# Mutating an antibody against a DUF218 domain-containing protein

The target was a bacterial DUF218 domain-containing protein: MVVAVILGKRLNDDGSFSEILQRRMSLALQLYKQEKPDYIIVSGGIANPKAGVAEGQKMYDFLVENGVPEKKLIKETESMTTKENAKYTIPMAISLQTNRLILCTSKEHMNRFYLNPYKLFLKAKKKFGGNFELVKYSD

The starting antibody Fv, numbered sequentially along each chain, was: VH: QVQLVQSGAEVKKPGASVKVSCKASGYNFLFNRIHWVRQAPGQGLEWMGYILPILDEAKYNEKFKGKATMTSDTSASTAYMELSSLRSDDTAVYYCARSLIVDDNMIYWGQGTTVTVSS VL: DIVMTQSPSTLSASVGDRVTITCKASQSVRKPNAWYQQKPGKAPKLLISDAKYLQSGVPSRFSGSGSGTEFTLTISSLQPDDFATYFCQQWSGPVLTFGQGTKLEIK

In silico complex, binder last:
Amino acid sequence: MVVAVILGKRLNDDGSFSEILQRRMSLALQLYKQEKPDYIIVSGGIANPKAGVAEGQKMYDFLVENGVPEKKLIKETESMTTKENAKYTIPMAISLQTNRLILCTSKEHMNRFYLNPYKLFLKAKKKFGGNFELVKYSD
Amino acid sequence: QVQLVQSGAEVKKPGASVKVSCKASGYNFLFNRIHWVRQAPGQGLEWMGYILPILDEAKYNEKFKGKATMTSDTSASTAYMELSSLRSDDTAVYYCARSLIVDDNMIYWGQGTTVTVSS
Amino acid sequence: DIVMTQSPSTLSASVGDRVTITCKASQSVRKPNAWYQQKPGKAPKLLISDAKYLQSGVPSRFSGSGSGTEFTLTISSLQPDDFATYFCQQWSGPVLTFGQGTKLEIK
């Protein structure tokens, strides 16, 4: 079971994607075609109250509009932080009996010194007893 | 086979509390939400909240914060919902229902527990 | 708060009829609705998820449609087993919300 997790980014006030989130969405489509995951989890809540919509919902809609089957998509829409992305999606991955989890985000986020997403996902994997390989996927 | 079996009917006086159990079998208890839904006599369905055992976290409908407490005992594969300070308008059937952590669909339901609050 | 309004609240129909139940939200909803069937003394049963996806074991005479503020459940040819109460369910912010129900009675 190969599962990808795509990390969200704060939406613009009108609910549109920021430039960074647009890059992550292009990367997610590339991942879908190249890695052919069994499931893609889109992860992000309502970090911008003015947008009034969860990042995960907008990411889901984008991927469906671009040809990703709905049955392969899973929404995680309560996360407000990278730590919560890990907290809420690692248990999902374990429940899916994942062997390989592909963590997908932009290169600046993947390489961030503080609150590094890969380190946070490794910590959650250990906390919840995950037995999958965790793999980075960035531009 | 997935099964949710609830505790039996309860009759309570106003001001008392009640704790309803929901015993799960046939699936991995940790990776599933247990929702609680009430139905007053002749009324519709009202979502109260859920417990997610792997996170040991409950989410509540704002209406029930401070009134309901949702917990789980992983070793017994059992979820609990406790109502405090019962009033006559808490008279209802209380259902538990399961959803997957990756899905919001409530496919499996318990048989319901009737709670009657009368003086 | 999002208010869910089902119509009609009671519907009398005969076996073989085509029936339609409507669920309206007071504001546009962000997640497509679900439909549940409930018979007297029984727990609700999920029929349709995400507005249009039929659950396993649900007869093909049931169908759903809609988006935004309005959703419908249709039974193309009513059978005796279909007389029940039907509820729509929506995501309303952090809270799940049910419609008030539509009782489908035999004529």
């Amino acid at each position: 079971m190969v599962v990808a997790v795509i990390l969200g980014k704060r939406l613009n006030d009108d609910g549109s994607f920021s430039e960074i989130l647009q890059r992550r969405m292009s990367l997610a489509l590339q991942l879908y075609k190249q890695e052919k995951p069994d499931y893609i989890i889109v992860s992000g809540g309502i970090a911008n109250p003015k947008a009034g919509v969860a990042e995960g919902q907008k990411m889901y809609d984008f991927l469906v509009e671009n040809g990703v089957p709905e049955k392969k998509l899973i929404k995680e829409t309560e996360s407000m932080t990278t730590k919560e992305n890990a907290k809420y999606t690692i248990p999902m991955a374990i429940s899916l009996q994942t062997n390989r989890l592909i963590l997908c985000t932009s290169k600046e986020h993947m390489n961030r010194f503080y609150l590094n997403p890969y380190k946070l996902f490794l910590k959650a994997k250990k906390k919840f007893g995950g037995n999958f390989e965790l793999v980075k996927y960035s531009d | 086979q997935v099964q949710l079996v609830q505790s039996g009917a309860e009759v309570k006086k106003p001001g008392a509390s009640v704790k309803v159990s929901c015993k799960a079998s046939g699936y991995n208890f940790l990776f599933n939400r247990i929702h609680w839904v009430r139905q007053a006599p002749g009324q519709g369905l009202e979502w109260m909240g859920y417990i997610l055992p792997i996170l040991d976290e409950a989410k509540y409908n704002e209406k029930f914060k401070g009134k309901a407490t949702m917990t789980s005992d992983t070793s017994a594969s059992t979820a609990y919902m406790e109502l405090s300070s019962l009033r006559s308008d808490d008279t209802a059937v209380y259902y538990c229902a399961r959803s997957l952590i990756v899905d919001d669909n409530m496919i499996y339901w318990g048989q319901g527990t009737t709670v009657t609050v009368s003086s | 708060d999002i208010v869910m309004t089902q119509s009609p609240s009671t519907l009398s129909a005969s076996v073989g009829d085509r029936v339609t139940i409507t669920c309206k939200a007071s504001q546009s909803v962000r997640k497509p609705n679900a439909w549940y069937q409930q018979k007297p003394g029984k727990a609700p049963k999920l029929l349709i998820s995400d507005a249009k996806y039929l659950q396993s074991g649900v007869p093909s005479r049931f169908s759903g449609s809609g988006s935004g503020t309005e959703f419908t459940l249709t039974i193309s040819s009513l059978q005796p087993d279909d007389f029940a109460t039907y509820f729509c369910q929506q995501w309303s912010g952090p809270v799940l919300t049910f419609g008030q129900g539509t009782k489908l009675e035999i004529k």

All structures and binding effects here, however plausible, were computed rather than measured.

## Step 1: Tryptophan in place of heavy-chain Phe31

With tryptophan in place of heavy-chain Phe31, predicted binding was far weaker than that of the starting design. This CDR-H1 phenylalanine had rested against Pro91, Ile94 and Ser95 on a target helix. The variant could not be placed reliably on the target, perhaps because the larger ring fitted that surface poorly.

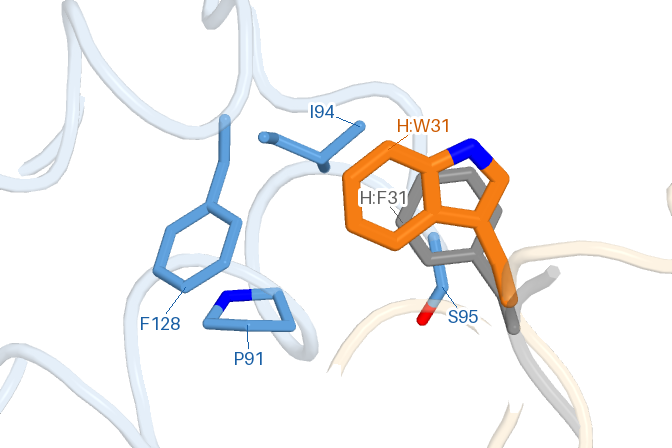
Tryptophan (orange) in place of heavy-chain Phe31 (gray), with target Pro91, Ile94, Ser95 and Phe128 in blue. Each close-up shows one of several predicted models, with close polar atoms joined by dashes; the text goes by what most predictions agree on, which may be fewer bonds.

## Step 2: Tyrosine in place of light-chain Arg30

Tyrosine in place of light-chain Arg30, in CDR-L1, favored predicted binding. Arginine had hydrogen-bonded to the backbone of target Gly52 and leaned on Val53, whereas tyrosine only grazed target Val53 and Gln57. These lighter contacts did not explain the gain. The variant became the parent sequence, against which further mutations were compared.

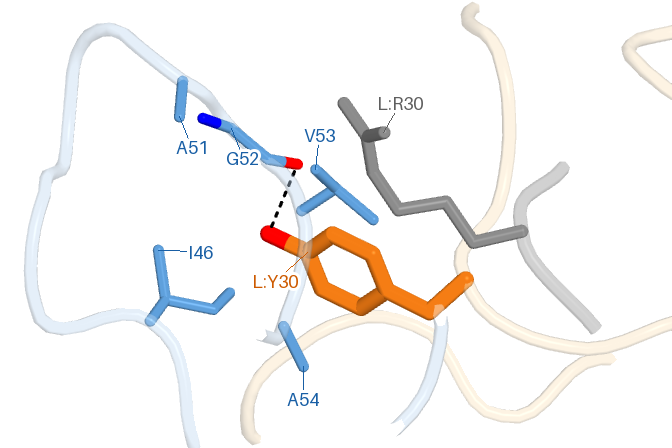
Tyrosine in place of light-chain Arg30, near target Gly52 and Val53.

## Step 3: Asparagine in place of light-chain Pro32

With asparagine in place of light-chain Pro32, the antibody was predicted to be a roughly equivalent binder. Both side chains just brushed target Lys75. Elsewhere, light-chain Lys31 met target Glu70, but light-chain Tyr53 lost its hydrogen bond to that glutamate, and heavy-chain Phe31 left target Ser95. The parent sequence stayed as it was.

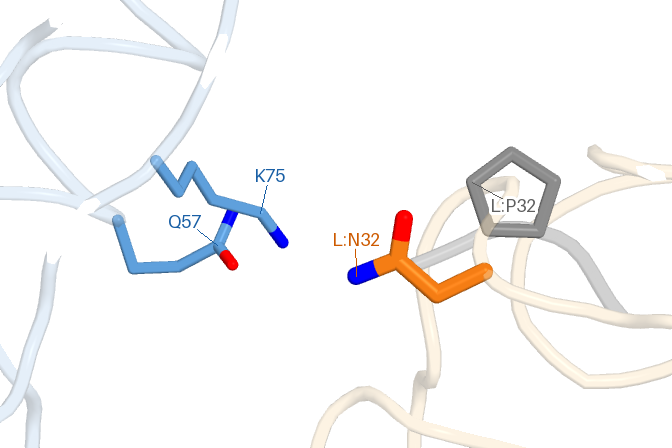
Asparagine in place of light-chain Pro32, beside target Gln57 and Lys75, with the parent overlaid on the new pose.

## Step 4: Methionine in place of heavy-chain Glu57

Methionine in place of heavy-chain Glu57 seemed to hurt modelled binding. The CDR-H2 glutamate had formed a salt bridge with target Lys87. Uncharged methionine lay against target Tyr88 instead, while light-chain Lys31 picked up target Lys75. Those contacts apparently could not replace the charge pair, and glutamate was retained.

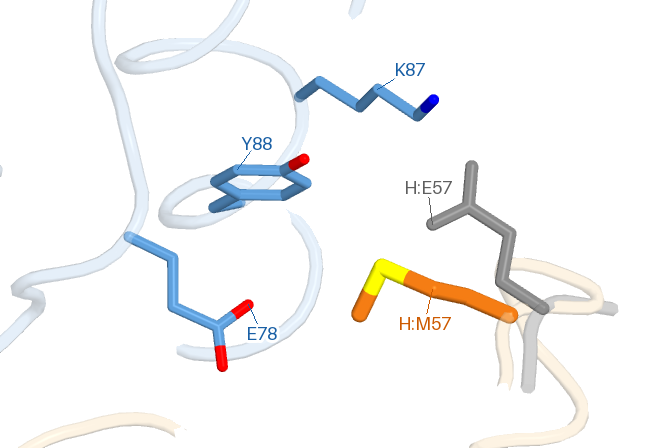
Methionine in place of heavy-chain Glu57, with target Glu78, Lys87 and Tyr88.

## Step 5: Alanine in place of heavy-chain Glu57, arginine in place of light-chain Tyr30

For alanine in place of heavy-chain Glu57 together with arginine in place of light-chain Tyr30, the computed binding outlook was strongly negative. No dependable complex emerged. Alanine could not supply the salt bridge to target Lys87, and arginine undid the favorable mutation near target Val53, so both may have contributed. Neither was kept.

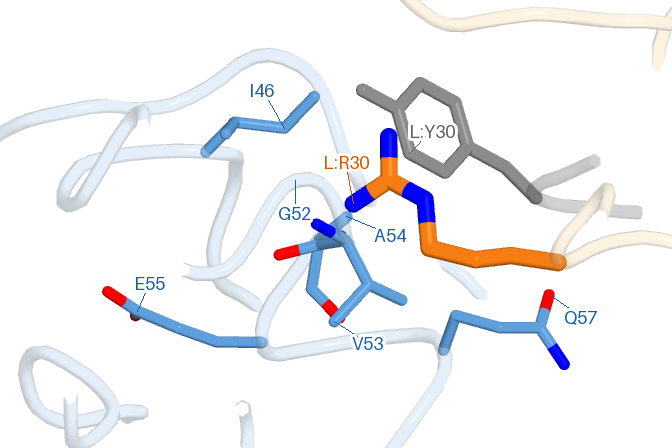
Arginine in place of light-chain Tyr30, overlaid on the earlier pose near target Gly52, Val53 and Gln57.

## Step 6: Methionine in place of heavy-chain Phe31, threonine in place of heavy-chain Ile101

With methionine in place of heavy-chain Phe31 and threonine in place of heavy-chain Ile101, predicted affinity was severely compromised. In the parent sequence, the phenylalanine had covered target Pro91, Ile94 and Ser95, and the CDR-H3 isoleucine had met Pro91 and Met92. The variant's position on the target was uncertain. Losing the ring, introducing a smaller polar side chain, or both could have disturbed this largely hydrophobic patch, and the pair was dropped.

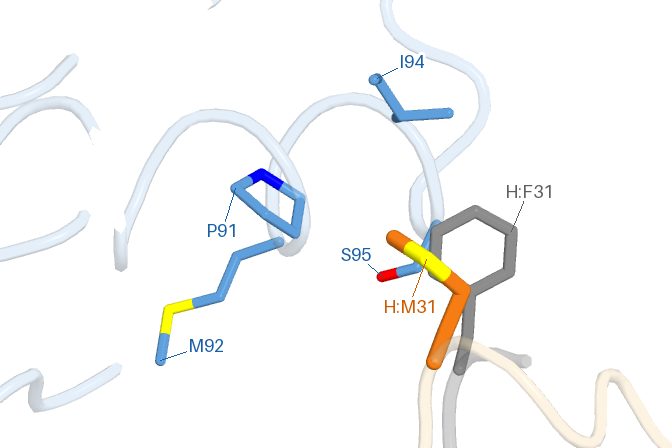
Methionine in place of heavy-chain Phe31, overlaid on the earlier pose with target Pro91, Met92, Ile94 and Ser95.

## Step 7: Aspartate in place of heavy-chain Ile107, asparagine in place of light-chain Pro32

The variant with aspartate in place of heavy-chain Ile107 and asparagine in place of light-chain Pro32 had stronger predicted binding than the parent sequence. Heavy-chain position 107 made no lasting target contact before or after, and light-chain position 32 still only skimmed target Lys75.

The new contacts came from light-chain Tyr30, which hydrogen-bonded to target Gln57 and Asp61 and settled against Tyr60. As in step 3, heavy-chain Phe31 left target Ser95 and light-chain Tyr53 lost its bond to target Glu70. Because asparagine alone had made little difference, the aspartate probably mattered indirectly, by itself or in combination. Both mutations were carried forward.

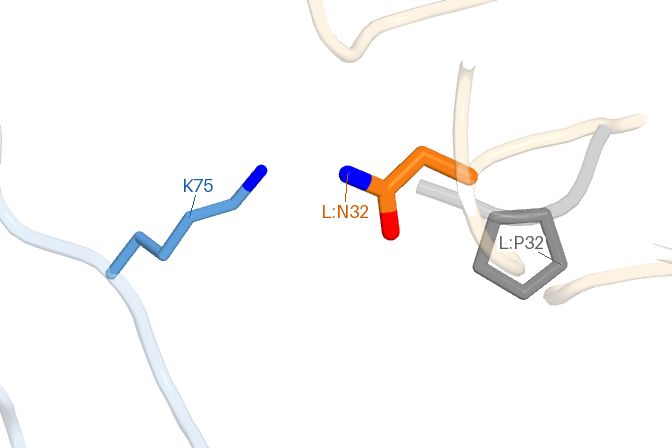
Asparagine in place of light-chain Pro32, beside target Lys75, with the parent overlaid on the new pose.

## Step 8: Aspartate in place of heavy-chain Leu55

Aspartate in place of heavy-chain Leu55 strongly disfavored predicted binding. This CDR-H2 leucine had nestled among target Lys87, Tyr88 and Phe128, and the variant had no convincing bound arrangement. Despite the nearby lysine, the site probably needed a hydrophobic side chain, since burying a carboxylate against aromatic rings is costly. Leucine stayed.

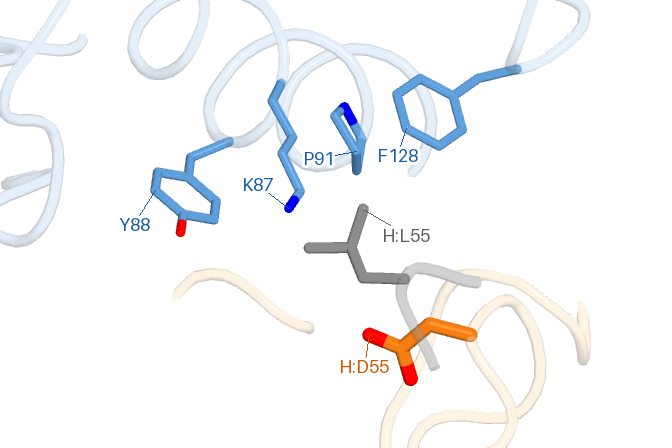
Aspartate in place of heavy-chain Leu55, with target Lys87, Tyr88, Pro91 and Phe128.

## Step 9: Serine in place of heavy-chain Leu100

With serine in place of heavy-chain Leu100, the antibody was predicted to be a superior binder. Neither residue engaged the target consistently, so the contacts offered no explanation. A smaller side chain may have helped CDR-H3 adopt a suitable shape. Serine joined the parent sequence.

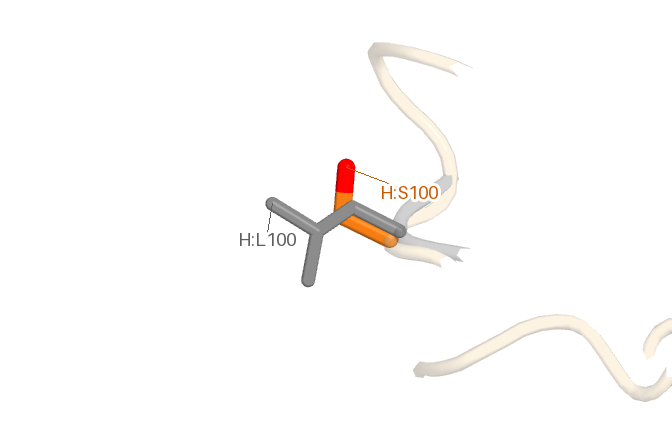
Serine in place of heavy-chain Leu100, with no target residue close enough to show.

## Step 10: Histidine in place of heavy-chain Phe31

Histidine in place of heavy-chain Phe31 seemed to hurt modelled binding badly. Phenylalanine had touched target Pro91 and Ile94, but histidine kept only Ile94, and heavy-chain Ile101 lost contact with target Ser95. The smaller, more polar ring was probably a poor cover for this nonpolar surface, and it was not adopted.

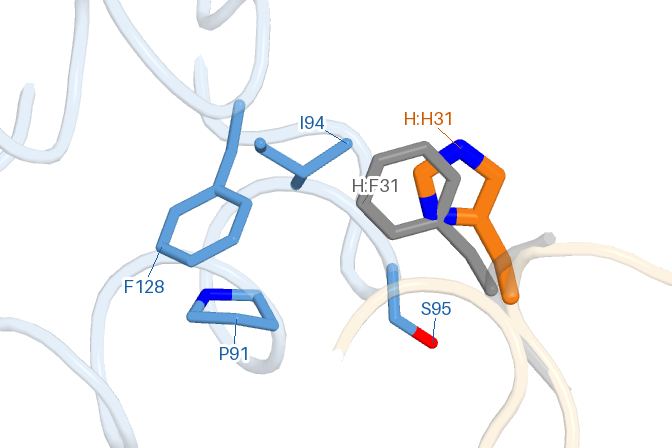
Histidine in place of heavy-chain Phe31, with target Pro91, Ile94, Ser95 and Phe128.

## Step 11: Tryptophan in place of heavy-chain Phe31

For tryptophan in place of heavy-chain Phe31, now in the updated parent sequence, the computed binding outlook was negative. Tryptophan preserved the contacts with target Pro91 and Ile94, and light-chain Ser92 gained a hydrogen bond to target Lys75. The contacts alone did not account for the decline. It was milder than in step 1, but again suggested that phenylalanine, which stayed, had the better shape.

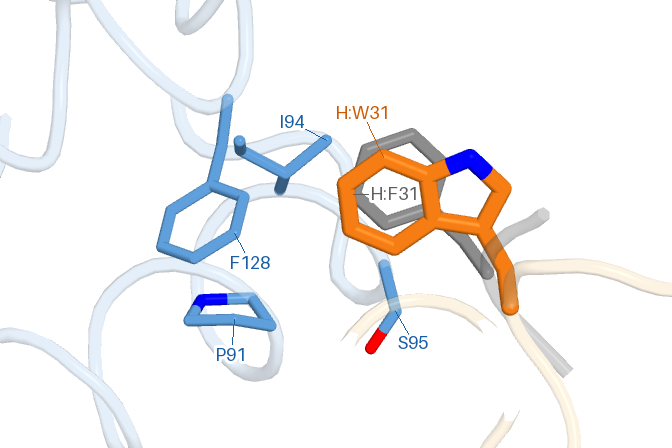
Tryptophan in place of heavy-chain Phe31, beside target Pro91, Ile94, Ser95 and Phe128.

## Step 12: Leucine in place of light-chain Asn33

With leucine in place of light-chain Asn33, predicted affinity was essentially unaltered. Neither the polar nor the hydrophobic side chain held a steady contact with the target, consistent with a CDR-L1 position outside the interface. The mutation was not carried forward.

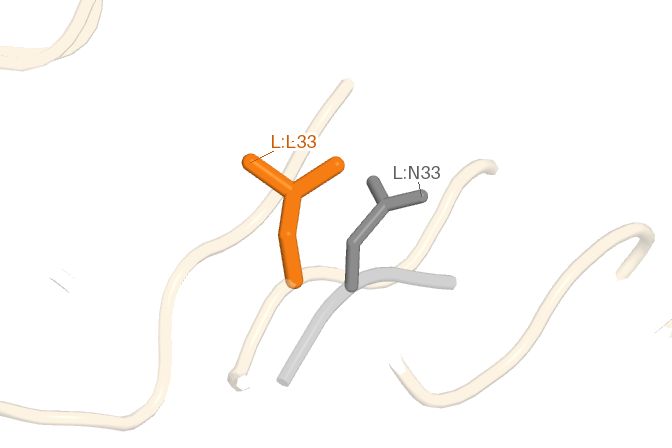
Leucine in place of light-chain Asn33, with no target residue near enough to draw.

## Step 13: Tyrosine in place of heavy-chain Phe31, aspartate in place of light-chain Tyr30

The variant with tyrosine in place of heavy-chain Phe31 and aspartate in place of light-chain Tyr30 had weaker predicted binding than the parent sequence. The new tyrosine stayed on target Pro91 and Ile94 and added a hydrogen bond to the backbone of Phe128.

The aspartate kept the bond to target Gln57 and the contact with Tyr60, and formed a salt bridge with Lys75. However, it also put a negative charge beside target Asp61, formerly a hydrogen-bond partner. Repulsion was a plausible cause, though the effects of the two mutations could not be separated. Both were dropped.

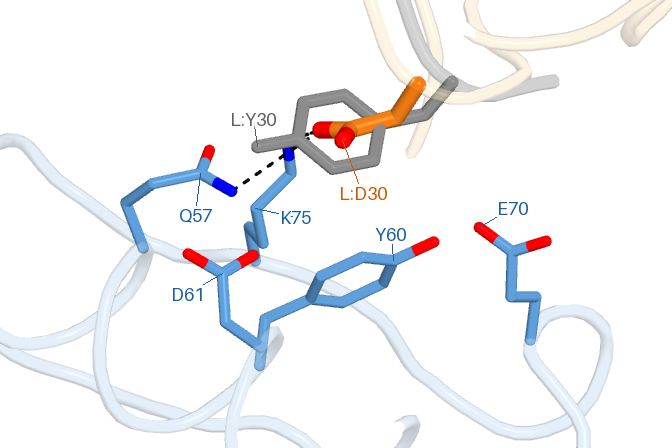
Aspartate in place of light-chain Tyr30, with target Gln57, Tyr60, Asp61 and Lys75.

## Step 14: Serine in place of heavy-chain Val102

Serine in place of heavy-chain Val102 heavily disfavored predicted binding. The CDR-H3 valine had tucked against target Ile74, Met92 and Leu96, all hydrophobic. No trustworthy pose was found with serine, which was probably too small and polar for that patch. Valine remained.

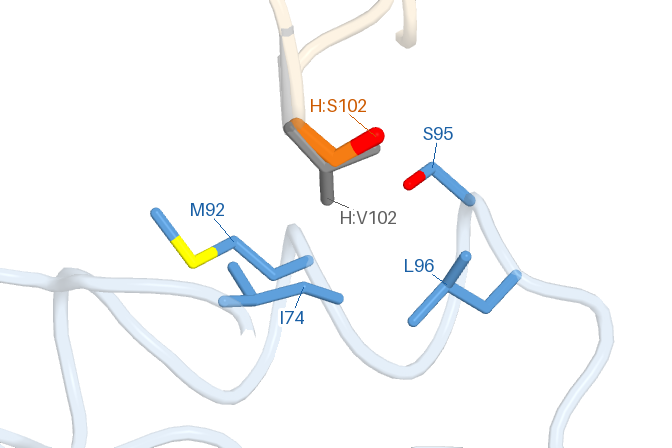
Serine in place of heavy-chain Val102, overlaid on the earlier pose with target Ile74, Met92 and Leu96.

## Step 15: Aspartate in place of heavy-chain Glu57

With aspartate in place of heavy-chain Glu57, the antibody was predicted to be an inferior binder. The salt bridge to target Lys87 gave way to glancing contact with Lys87 and Tyr88. Aspartate offered the same charge on a side chain one carbon shorter. Together with the methionine result, this suggested that both charge and reach mattered, and glutamate stayed.

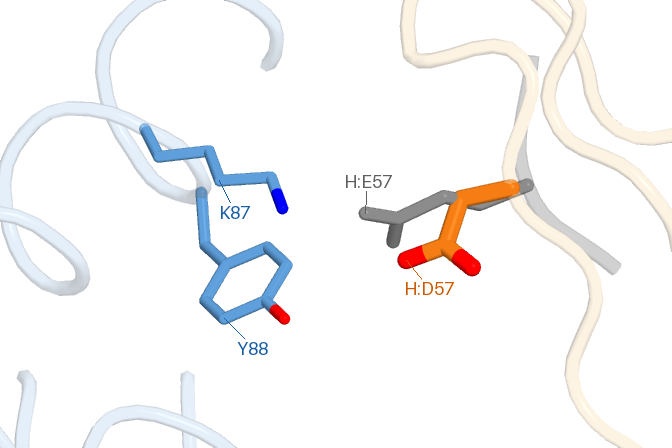
Aspartate in place of heavy-chain Glu57, with target Lys87 and Tyr88.

## Step 16: Proline in place of heavy-chain Asp104

Proline in place of heavy-chain Asp104 seemed to help modelled binding. Neither residue had a persistent target contact, but the interface shifted elsewhere. Light-chain Lys31 turned a simple contact with target Glu70 into a salt bridge, and heavy-chain Phe31 took over target Ser95 from heavy-chain Ile101. Light-chain Tyr30 gained contact with target Val53 while losing its hydrogen bond to Gln57. Proline may have acted by stiffening CDR-H3 or removing a charge, and it was kept.

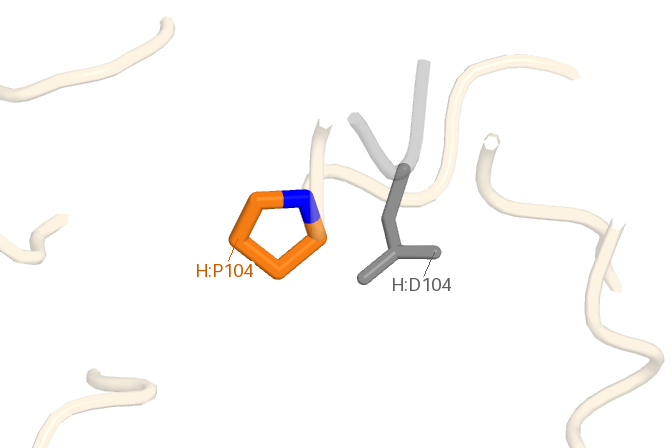
Proline in place of heavy-chain Asp104, with no target residue close enough to show.

## The final design

The best design carried heavy-chain Ser100, Pro104 and Asp107 with light-chain Tyr30 and Asn32. It had a confidently modelled interface and was predicted to bind far better than the start.

Its sequence was: VH: QVQLVQSGAEVKKPGASVKVSCKASGYNFLFNRIHWVRQAPGQGLEWMGYILPILDEAKYNEKFKGKATMTSDTSASTAYMELSSLRSDDTAVYYCARSSIVDPNMDYWGQGTTVTVSS VL: DIVMTQSPSTLSASVGDRVTITCKASQSVYKNNAWYQQKPGKAPKLLISDAKYLQSGVPSRFSGSGSGTEFTLTISSLQPDDFATYFCQQWSGPVLTFGQGTKLEIK

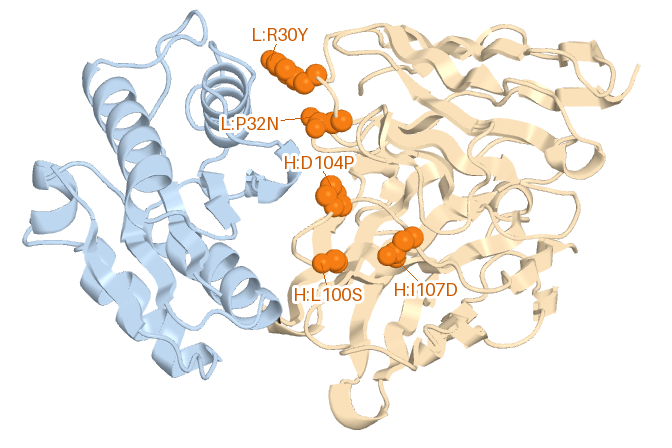
The final complex, with the target pale blue, the antibody pale orange and the mutated side chains as orange spheres.

## What this target wanted from a binder

The predictions favored hydrophobic heavy-chain side chains on and around the target helix bearing Pro91. Phenylalanine suited position 31, against target Pro91, Ile94 and Ser95. Leucine suited position 55, by target Tyr88 and Phe128, and valine suited position 102, against target Ile74, Met92 and Leu96. Heavy-chain Ile54 and Ile101 completed this surface, though neither was varied alone. Beside it, heavy-chain position 57 did best with a glutamate long enough to reach target Lys87, and heavy-chain Lys59 paired with target Glu78.

On the light chain, the predictions preferred tyrosine to arginine at position 30, near target Val53 and Gln57. In the final model, light-chain Asn32 hydrogen-bonded to target Gln57 and Lys75, while light-chain Lys31, Lys52 and Tyr53 engaged target Glu70. Mutations at CDR-H3 positions without steady target contacts also featured in the predicted gains.

The predictions argued against polar or charged residues on the hydrophobic surface, a bulkier ring at heavy-chain position 31, and a shorter or uncharged side chain at heavy-chain position 57. More tentatively, they disfavored a negative charge beside target Asp61.